Substitutions in an antibody Fv against a Tsukamurella helix-turn-helix protein

The target, a helix-turn-helix domain-containing protein from Tsukamurella: MTTSSLGAPRVLLSAKQLEQRYGISVNTWRYWRQCGTGPAAVVLGKRKILYDVDVVERWIAARSEQETA

The starting Fv: VH: QVQLQHSGGGLEQPGGSLRISCAASGFTSIFDMTSWVRQAPGKGLQWVSTINSDGSRTHYADSVRGRFTVSRDTSKNMVYLQMNSLRVEDTALYYCVKHYADDAFWGQGTLVTVSS VL: DIQMTQSPATLSVSPGETVTLSCRASQSLDDDVAWYRHKAGQAPMILVSGASKLASGAPARFSGSGYGTEFTLTITSLQSEDFAVYYCLQRYSIRPTFGQGTKVEVK

Predicted structure:
């Protein structure tokens, strides 16, 4: 995953939008965050939890390398 | 798909120690988390511990905190539960559970018996 | 910890019947409830996640519903393999908890 280095806007997604994109439930994204195992989140205000798509993609890529054996 | 092999169960005395393990084989998801769940004779299922894919995060039920330690060897796809200061109430069939996102795969369990 | 209370404790029914099992949580879980079937001598099998999503490989006769604190599992046309113990599970909190189980037994 290459970083977006030339002024491309950050794409921030909710857990619901992550579910739509990756097929993994909101409940699982929430549980992973609570356990400290999910991708890093952006916390806005009191309860607004969002995810940077580039961060999520890097998190997936790192785990794909770990699980190929 | 995922195959889980348990080992290490047996009989111990109160105050003793035992280590049980779970080996996974077959294709696995990148979203792997492993839990231990136990069932005492005549009782229901009870979550014991969880460890994330790289072993950096662990969580425990209050009933075992400070006595049990979950760990893993990622190069061998093994998860371990070290059980110290065993009590009679720890007697149970211990299941290894692999969580892949919204899916869960259970092993057949290993029996741990704690009695005088 | 979040308490999960199942009812009834035991249900005596005949094959082919339709049954509904209940699970109540001590706090709102949204829809973060899973249901498991546990047959004696076998590993538990997930039937439903997210209160209502049928798990891959689970028979279509199982359906779930609920939101908040009250959840149900319905089994239409009970088969011989459905005489087992059923558990609800929450993963809403970091420390998952199971209900105490509902035993479904042949009348």

The site comprised helical residues from N27 to C35 and from W59 to E67, with the loop residues I24, S25, G36 and T37. Binder residues carry H: for heavy or L: for light, numbered sequentially along each chain; target residues have no prefix. All structures were modeled, so every binding effect is a prediction. Each variant was built on and compared with the template, the best design so far.

The first variant combined H:R57K, H:H99E and L:I94A. H:R57 had rested against G36, H:H99 had no stable contact, and L:I94 had touched Q34 and C35, its backbone hydrogen-bonding to Y31 and Q34. With these substitutions, predicted affinity increased, and all three entered the template. Lysine kept G36, glutamate grazed Y31, and alanine kept the packing without the backbone bonds. H:N52 gained a hydrogen bond to T37, but no single cause stood out.

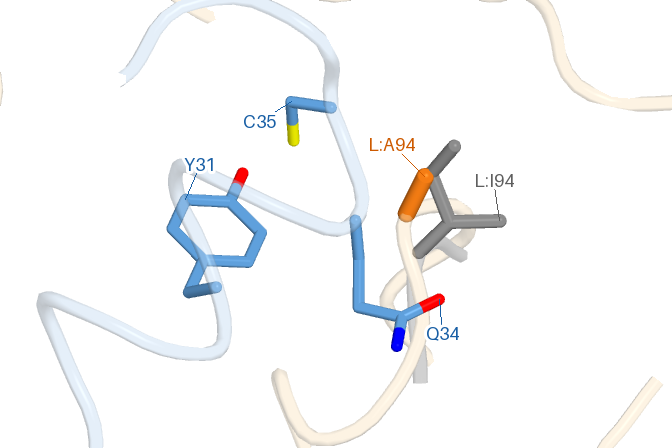
L:I94A beside Y31, Q34 and C35, with the old side chain gray, the new one orange and target residues blue. In every panel, a dashed line is a polar contact in that particular model; the text goes by what most predictions agree on, which may be fewer bonds.

H:N52S and L:S93T replaced that partner of T37 and a serine brushing Y31 and Q34. In this variant, the modeled interaction was about preserved, and the template stayed. H:S52 only grazed T37, and L:T93 only Y31, suggesting that the T37 hydrogen bond was dispensable.

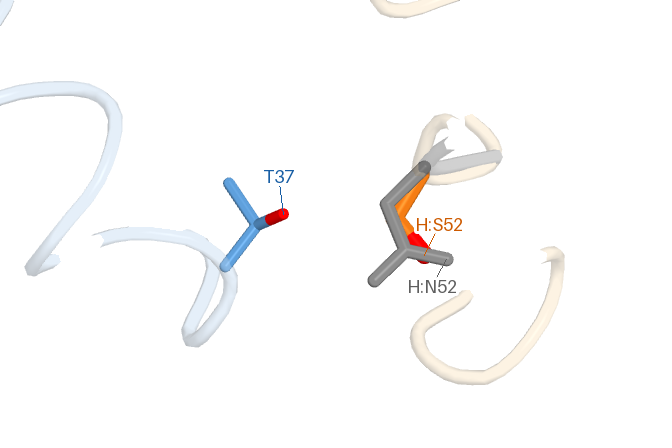
H:N52S beside T37.

Next came H:S53Q, L:D30E and L:S93T. H:S53 had skimmed R63 and Q66, L:D30 had formed a salt bridge with R30, and L:S93 had brushed Y31 and Q34. Predicted binding was on par with the template, which was retained. Glutamate conserved the charge and the bridge, while glutamine hydrogen-bonded to Q66 without evident benefit.

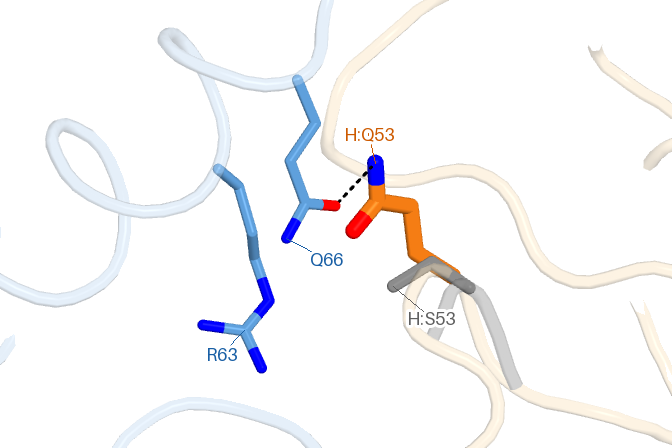
H:S53Q with R63 and Q66.

H:M33Y and L:Y92D altered a methionine lying against Y31, C35 and T37 and a tyrosine against R30. According to the model, they likely diminished binding greatly. The variant could not be placed reliably. A rigid ring may have crowded the methionine's niche, or aspartate may have covered R30 poorly.

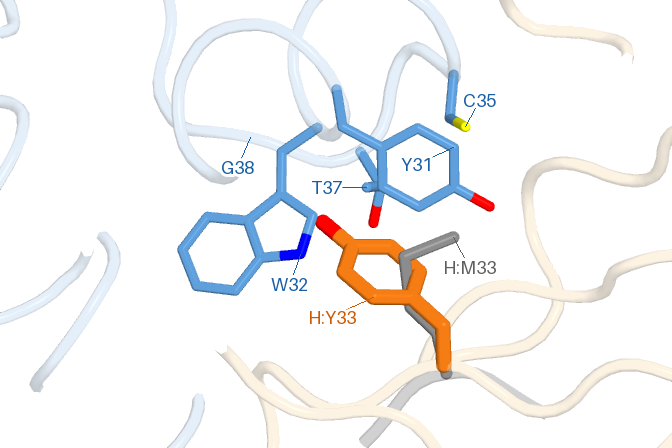
H:M33Y overlaid on the earlier pose, near Y31, W32, C35 and T37.

H:S53Q returned with L:D31T, changing the serine near R63 and Q66 and an aspartate hydrogen-bonded to N27. For this binder, predicted association matched that of the template, which stayed. Glutamine now bonded to R63, and threonine kept the N27 bond, which apparently required no charge.

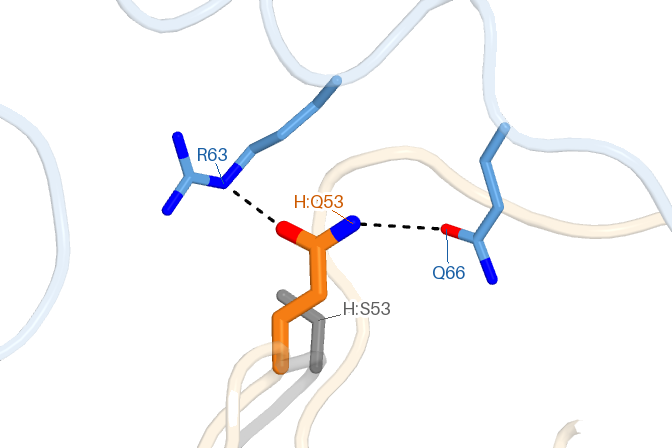
H:S53Q beside R63 and Q66.

H:S29N, H:I30F and L:D32L followed. H:S29 had grazed E67, H:I30 had nestled against I60, R63, S64 and E67, and L:D32 had touched N27 and paired with R30. Upon substitution, the complex was predicted to form far less readily. No dependable pose emerged; added bulk against the helix and removal of a salt bridge were both plausible causes.

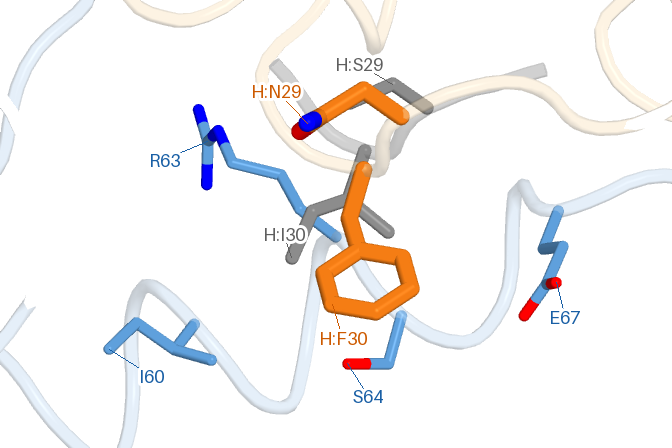
H:I30F and H:S29N with I60, R63, S64 and E67.

H:T28R and H:D102N changed a threonine without lasting contacts and an aspartate hydrogen-bonded to T28 and to the side chain and backbone of S25. With this pair, expected affinity decreased. Arginine merely brushed E67, and asparagine bonded only to S25. Its amide probably could not replace a carboxylate accepting hydrogen bonds on both oxygens.

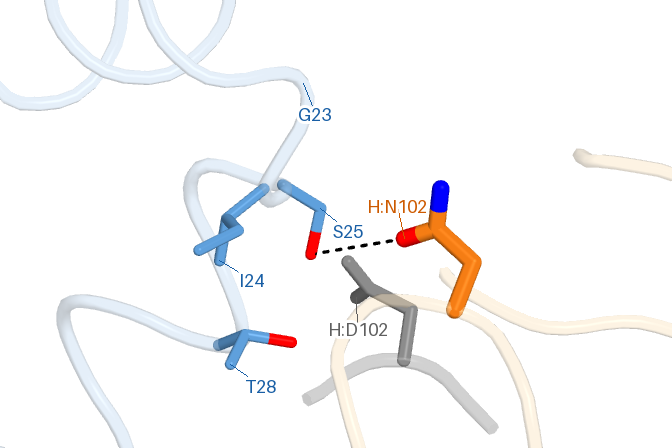
H:D102N with I24, S25 and T28.

H:S29E and L:Y92W replaced the serine grazing E67 and the tyrosine against R30. In this variant, the computed interaction was severely weakened. Without a trustworthy pose, repulsion from E67 and a poorly fitting indole remained conjectures.

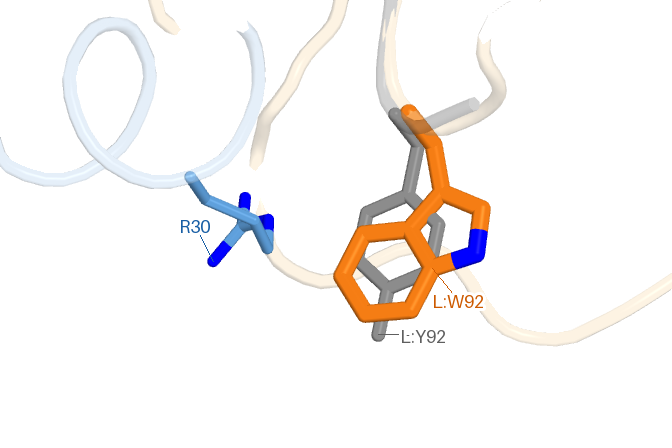
L:Y92W overlaid on the earlier pose, beside R30.

H:S53E, L:D31Y and L:P96N changed the serine near R63 and Q66, the hydrogen-bond partner of N27, and a proline skimming Y31. Predicted binding was far worse than the template's. Glutamate formed a salt bridge with R63, tyrosine left N27 for R30, and asparagine still skimmed Y31. The pose shifted, separating H:A101 from I24 and W32 and H:I30 from I60, losses that probably outweighed the new polar contacts.

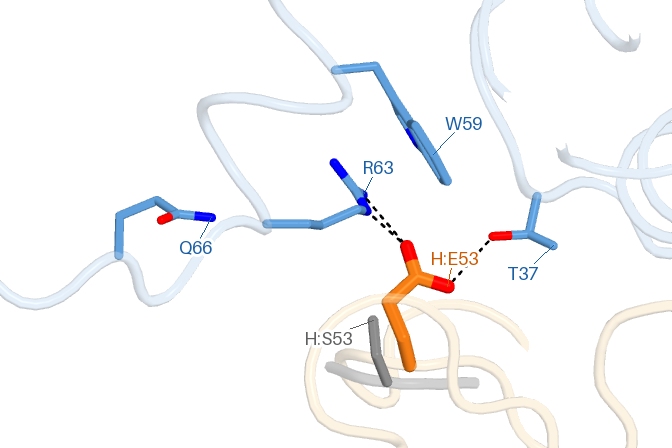
H:S53E with T37, W59, R63 and Q66.

H:D102Y, L:L29V and L:D30S replaced the aspartate bonded to S25 and T28, a leucine with no regular contact, and an aspartate paired with R30. The model indicated that they likely reduced binding sharply. It found no convincing arrangement, perhaps because acidic anchors had been removed from both chains.

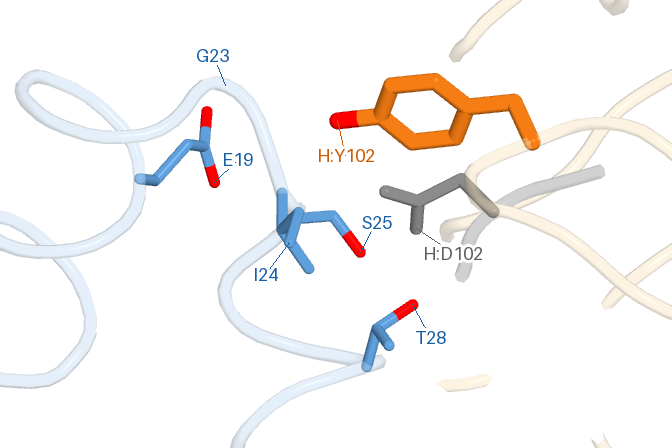
H:D102Y near I24, S25 and T28.

H:T28S and H:D102F revisited the unengaged threonine and the aspartate holding S25 and T28. For this binder, association was computed to be disfavored. Serine grazed E67, while phenylalanine lay against S25 without hydrogen bonds. H:A101 lost I24 and W32, and L:D30 lost its salt bridge. As with asparagine and tyrosine, the result was consistent with a need for the carboxylate.

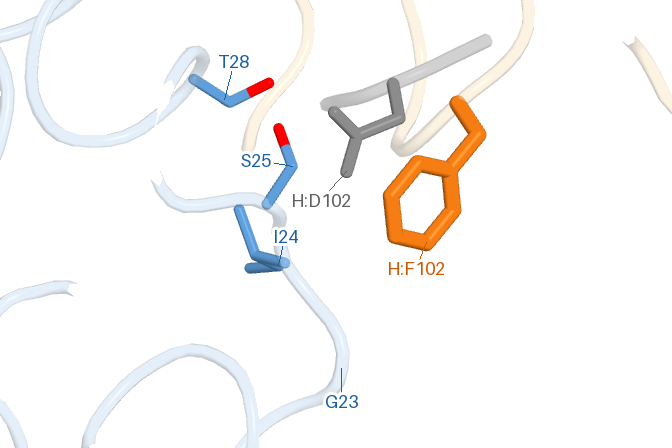
H:D102F near I24, S25 and T28.

H:M33V and H:H59I altered the methionine against Y31, C35 and T37 and a histidine against C35. Upon these changes, the modeled complex formed less readily. Valine did not reach T37, isoleucine hardly met C35, and H:F31 lost I24. New hydrogen bonds to the Q34 and G36 backbone apparently could not offset the looser packing.

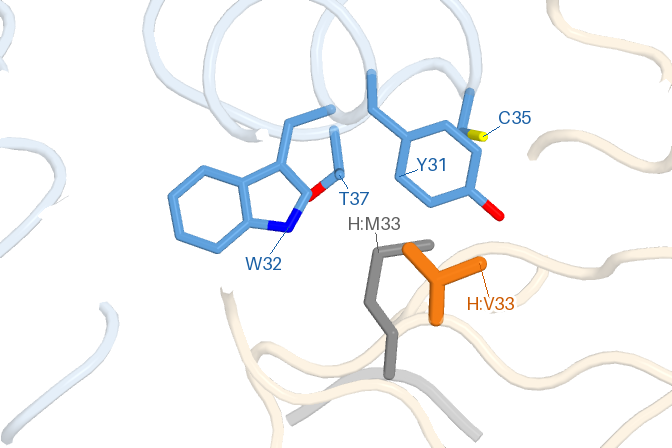
H:M33V with Y31, W32, C35 and T37.

H:F31W, H:M33E and L:Y92D came next. H:F31 had sat against I24, W32 and W59, H:M33 against Y31, C35 and T37, and L:Y92 against R30. With all three replaced, predicted affinity dropped steeply. No reliable pose was obtained, though a larger ring and a new charge could each have disturbed this largely nonpolar surface.

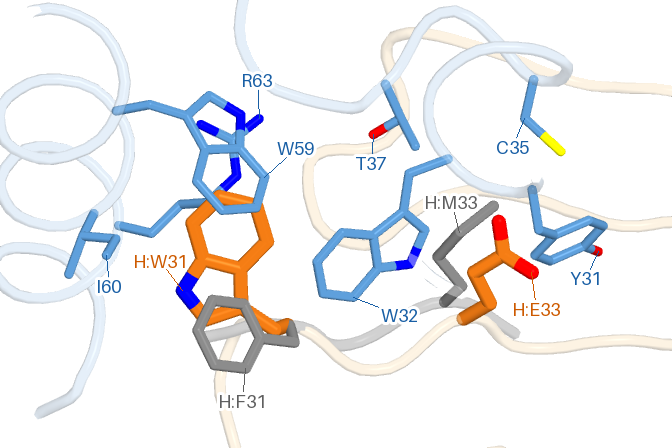
H:F31W and H:M33E overlaid on the earlier pose, near Y31, W32, C35 and W59.

H:T28V and H:D103L changed two residues lacking stable target contacts. In this variant, the predicted interaction was strengthened, and it became the template. Neither new residue engaged the target. H:M33 gained W32 and H:S53 hydrogen-bonded to R63, while H:I30 lost I60 and S64, and L:D30 its salt bridge. The contacts offered no clear explanation; an indirect effect on loop shape was possible.

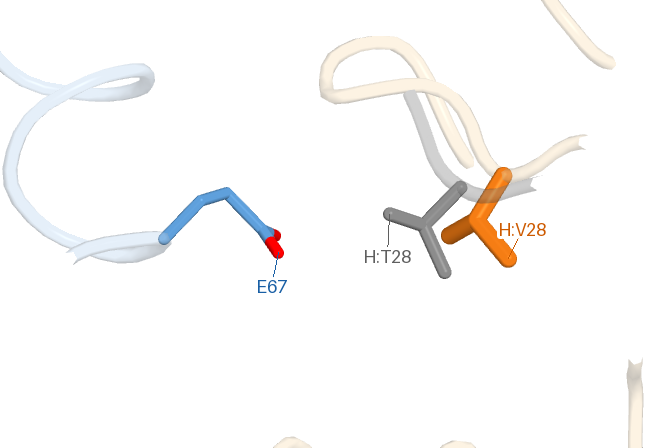
H:T28V and the target's E67.

H:E99K and L:Y92R replaced the glutamate brushing Y31 and the tyrosine that lay against R30 and bonded to it through its backbone. Expected binding was far worse than that of the new template. The pose was unresolved, but added positive charge may have been unwelcome near R30. Like aspartate and tryptophan, arginine might also have lacked tyrosine's fit.

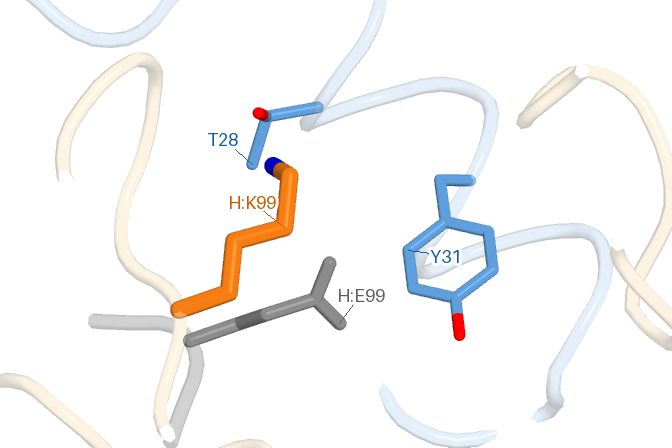
H:E99K overlaid on the earlier pose, near T28 and Y31.

H:A101V and L:A94I enlarged alanines touching I24 and W32, and Q34 and C35, respectively. By the model's account, they likely diminished binding greatly. Valine lost W32, and the restored isoleucine traded packing against Q34 for a backbone hydrogen bond. One or both positions probably had little room to spare.

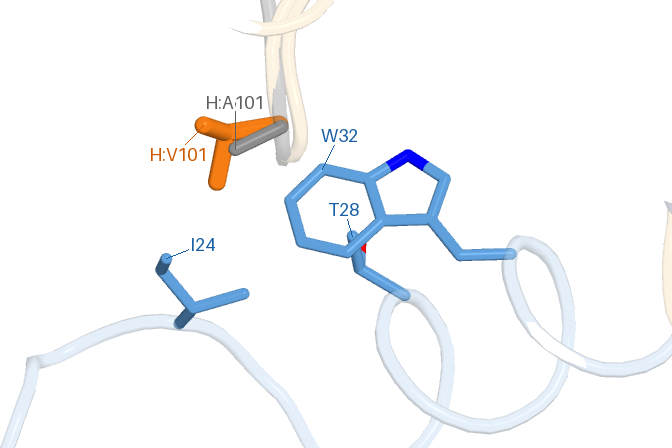
H:A101V with I24, T28 and W32.

The best design carried H:T28V, H:R57K, H:H99E, H:D103L and L:I94A. It was predicted to bind far better than the start, with moderate confidence in its interface.

Its sequence: VH: QVQLQHSGGGLEQPGGSLRISCAASGFVSIFDMTSWVRQAPGKGLQWVSTINSDGSKTHYADSVRGRFTVSRDTSKNMVYLQMNSLRVEDTALYYCVKEYADLAFWGQGTLVTVSS VL: DIQMTQSPATLSVSPGETVTLSCRASQSLDDDVAWYRHKAGQAPMILVSGASKLASGAPARFSGSGYGTEFTLTITSLQSEDFAVYYCLQRYSARPTFGQGTKVEVK

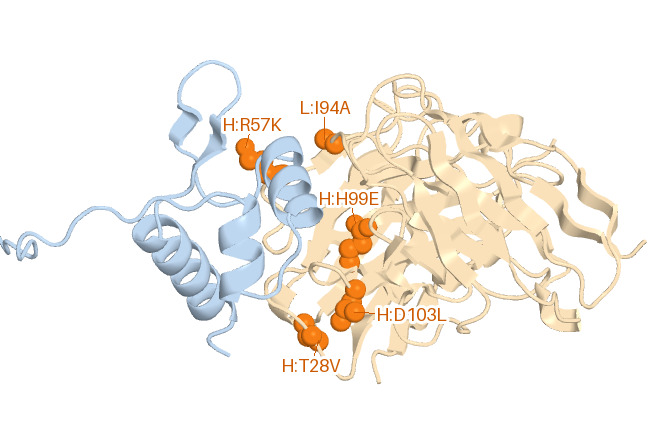
The final complex, with the target pale blue, the binder pale orange and side chains differing from the start as orange spheres.

Because substitutions always came in groups, individual preferences remained inferences. The predictions favored closely fitted nonpolar side chains: phenylalanine at H:31 against I24, W32 and W59, flexible methionine at H:33 against W32, C35 and T37, and isoleucine at H:30 along the R63 helix. They also favored histidine at H:59 beside C35 and small alanines at H:101 and L:94.

Among polar contacts, they favored aspartate at H:102 for S25 and T28, a small hydrogen-bonding residue at L:31 for N27, and aspartate at L:32 with tyrosine at L:92 for R30. L:R91, which engaged T28 and Y31, went untested. H:52, H:53 and L:93 tolerated modest polar changes. The predictions argued against adding bulk at fitted positions, replacing H:D102 or L:Y92, and giving up nonpolar packing for extra hydrogen bonds or salt bridges.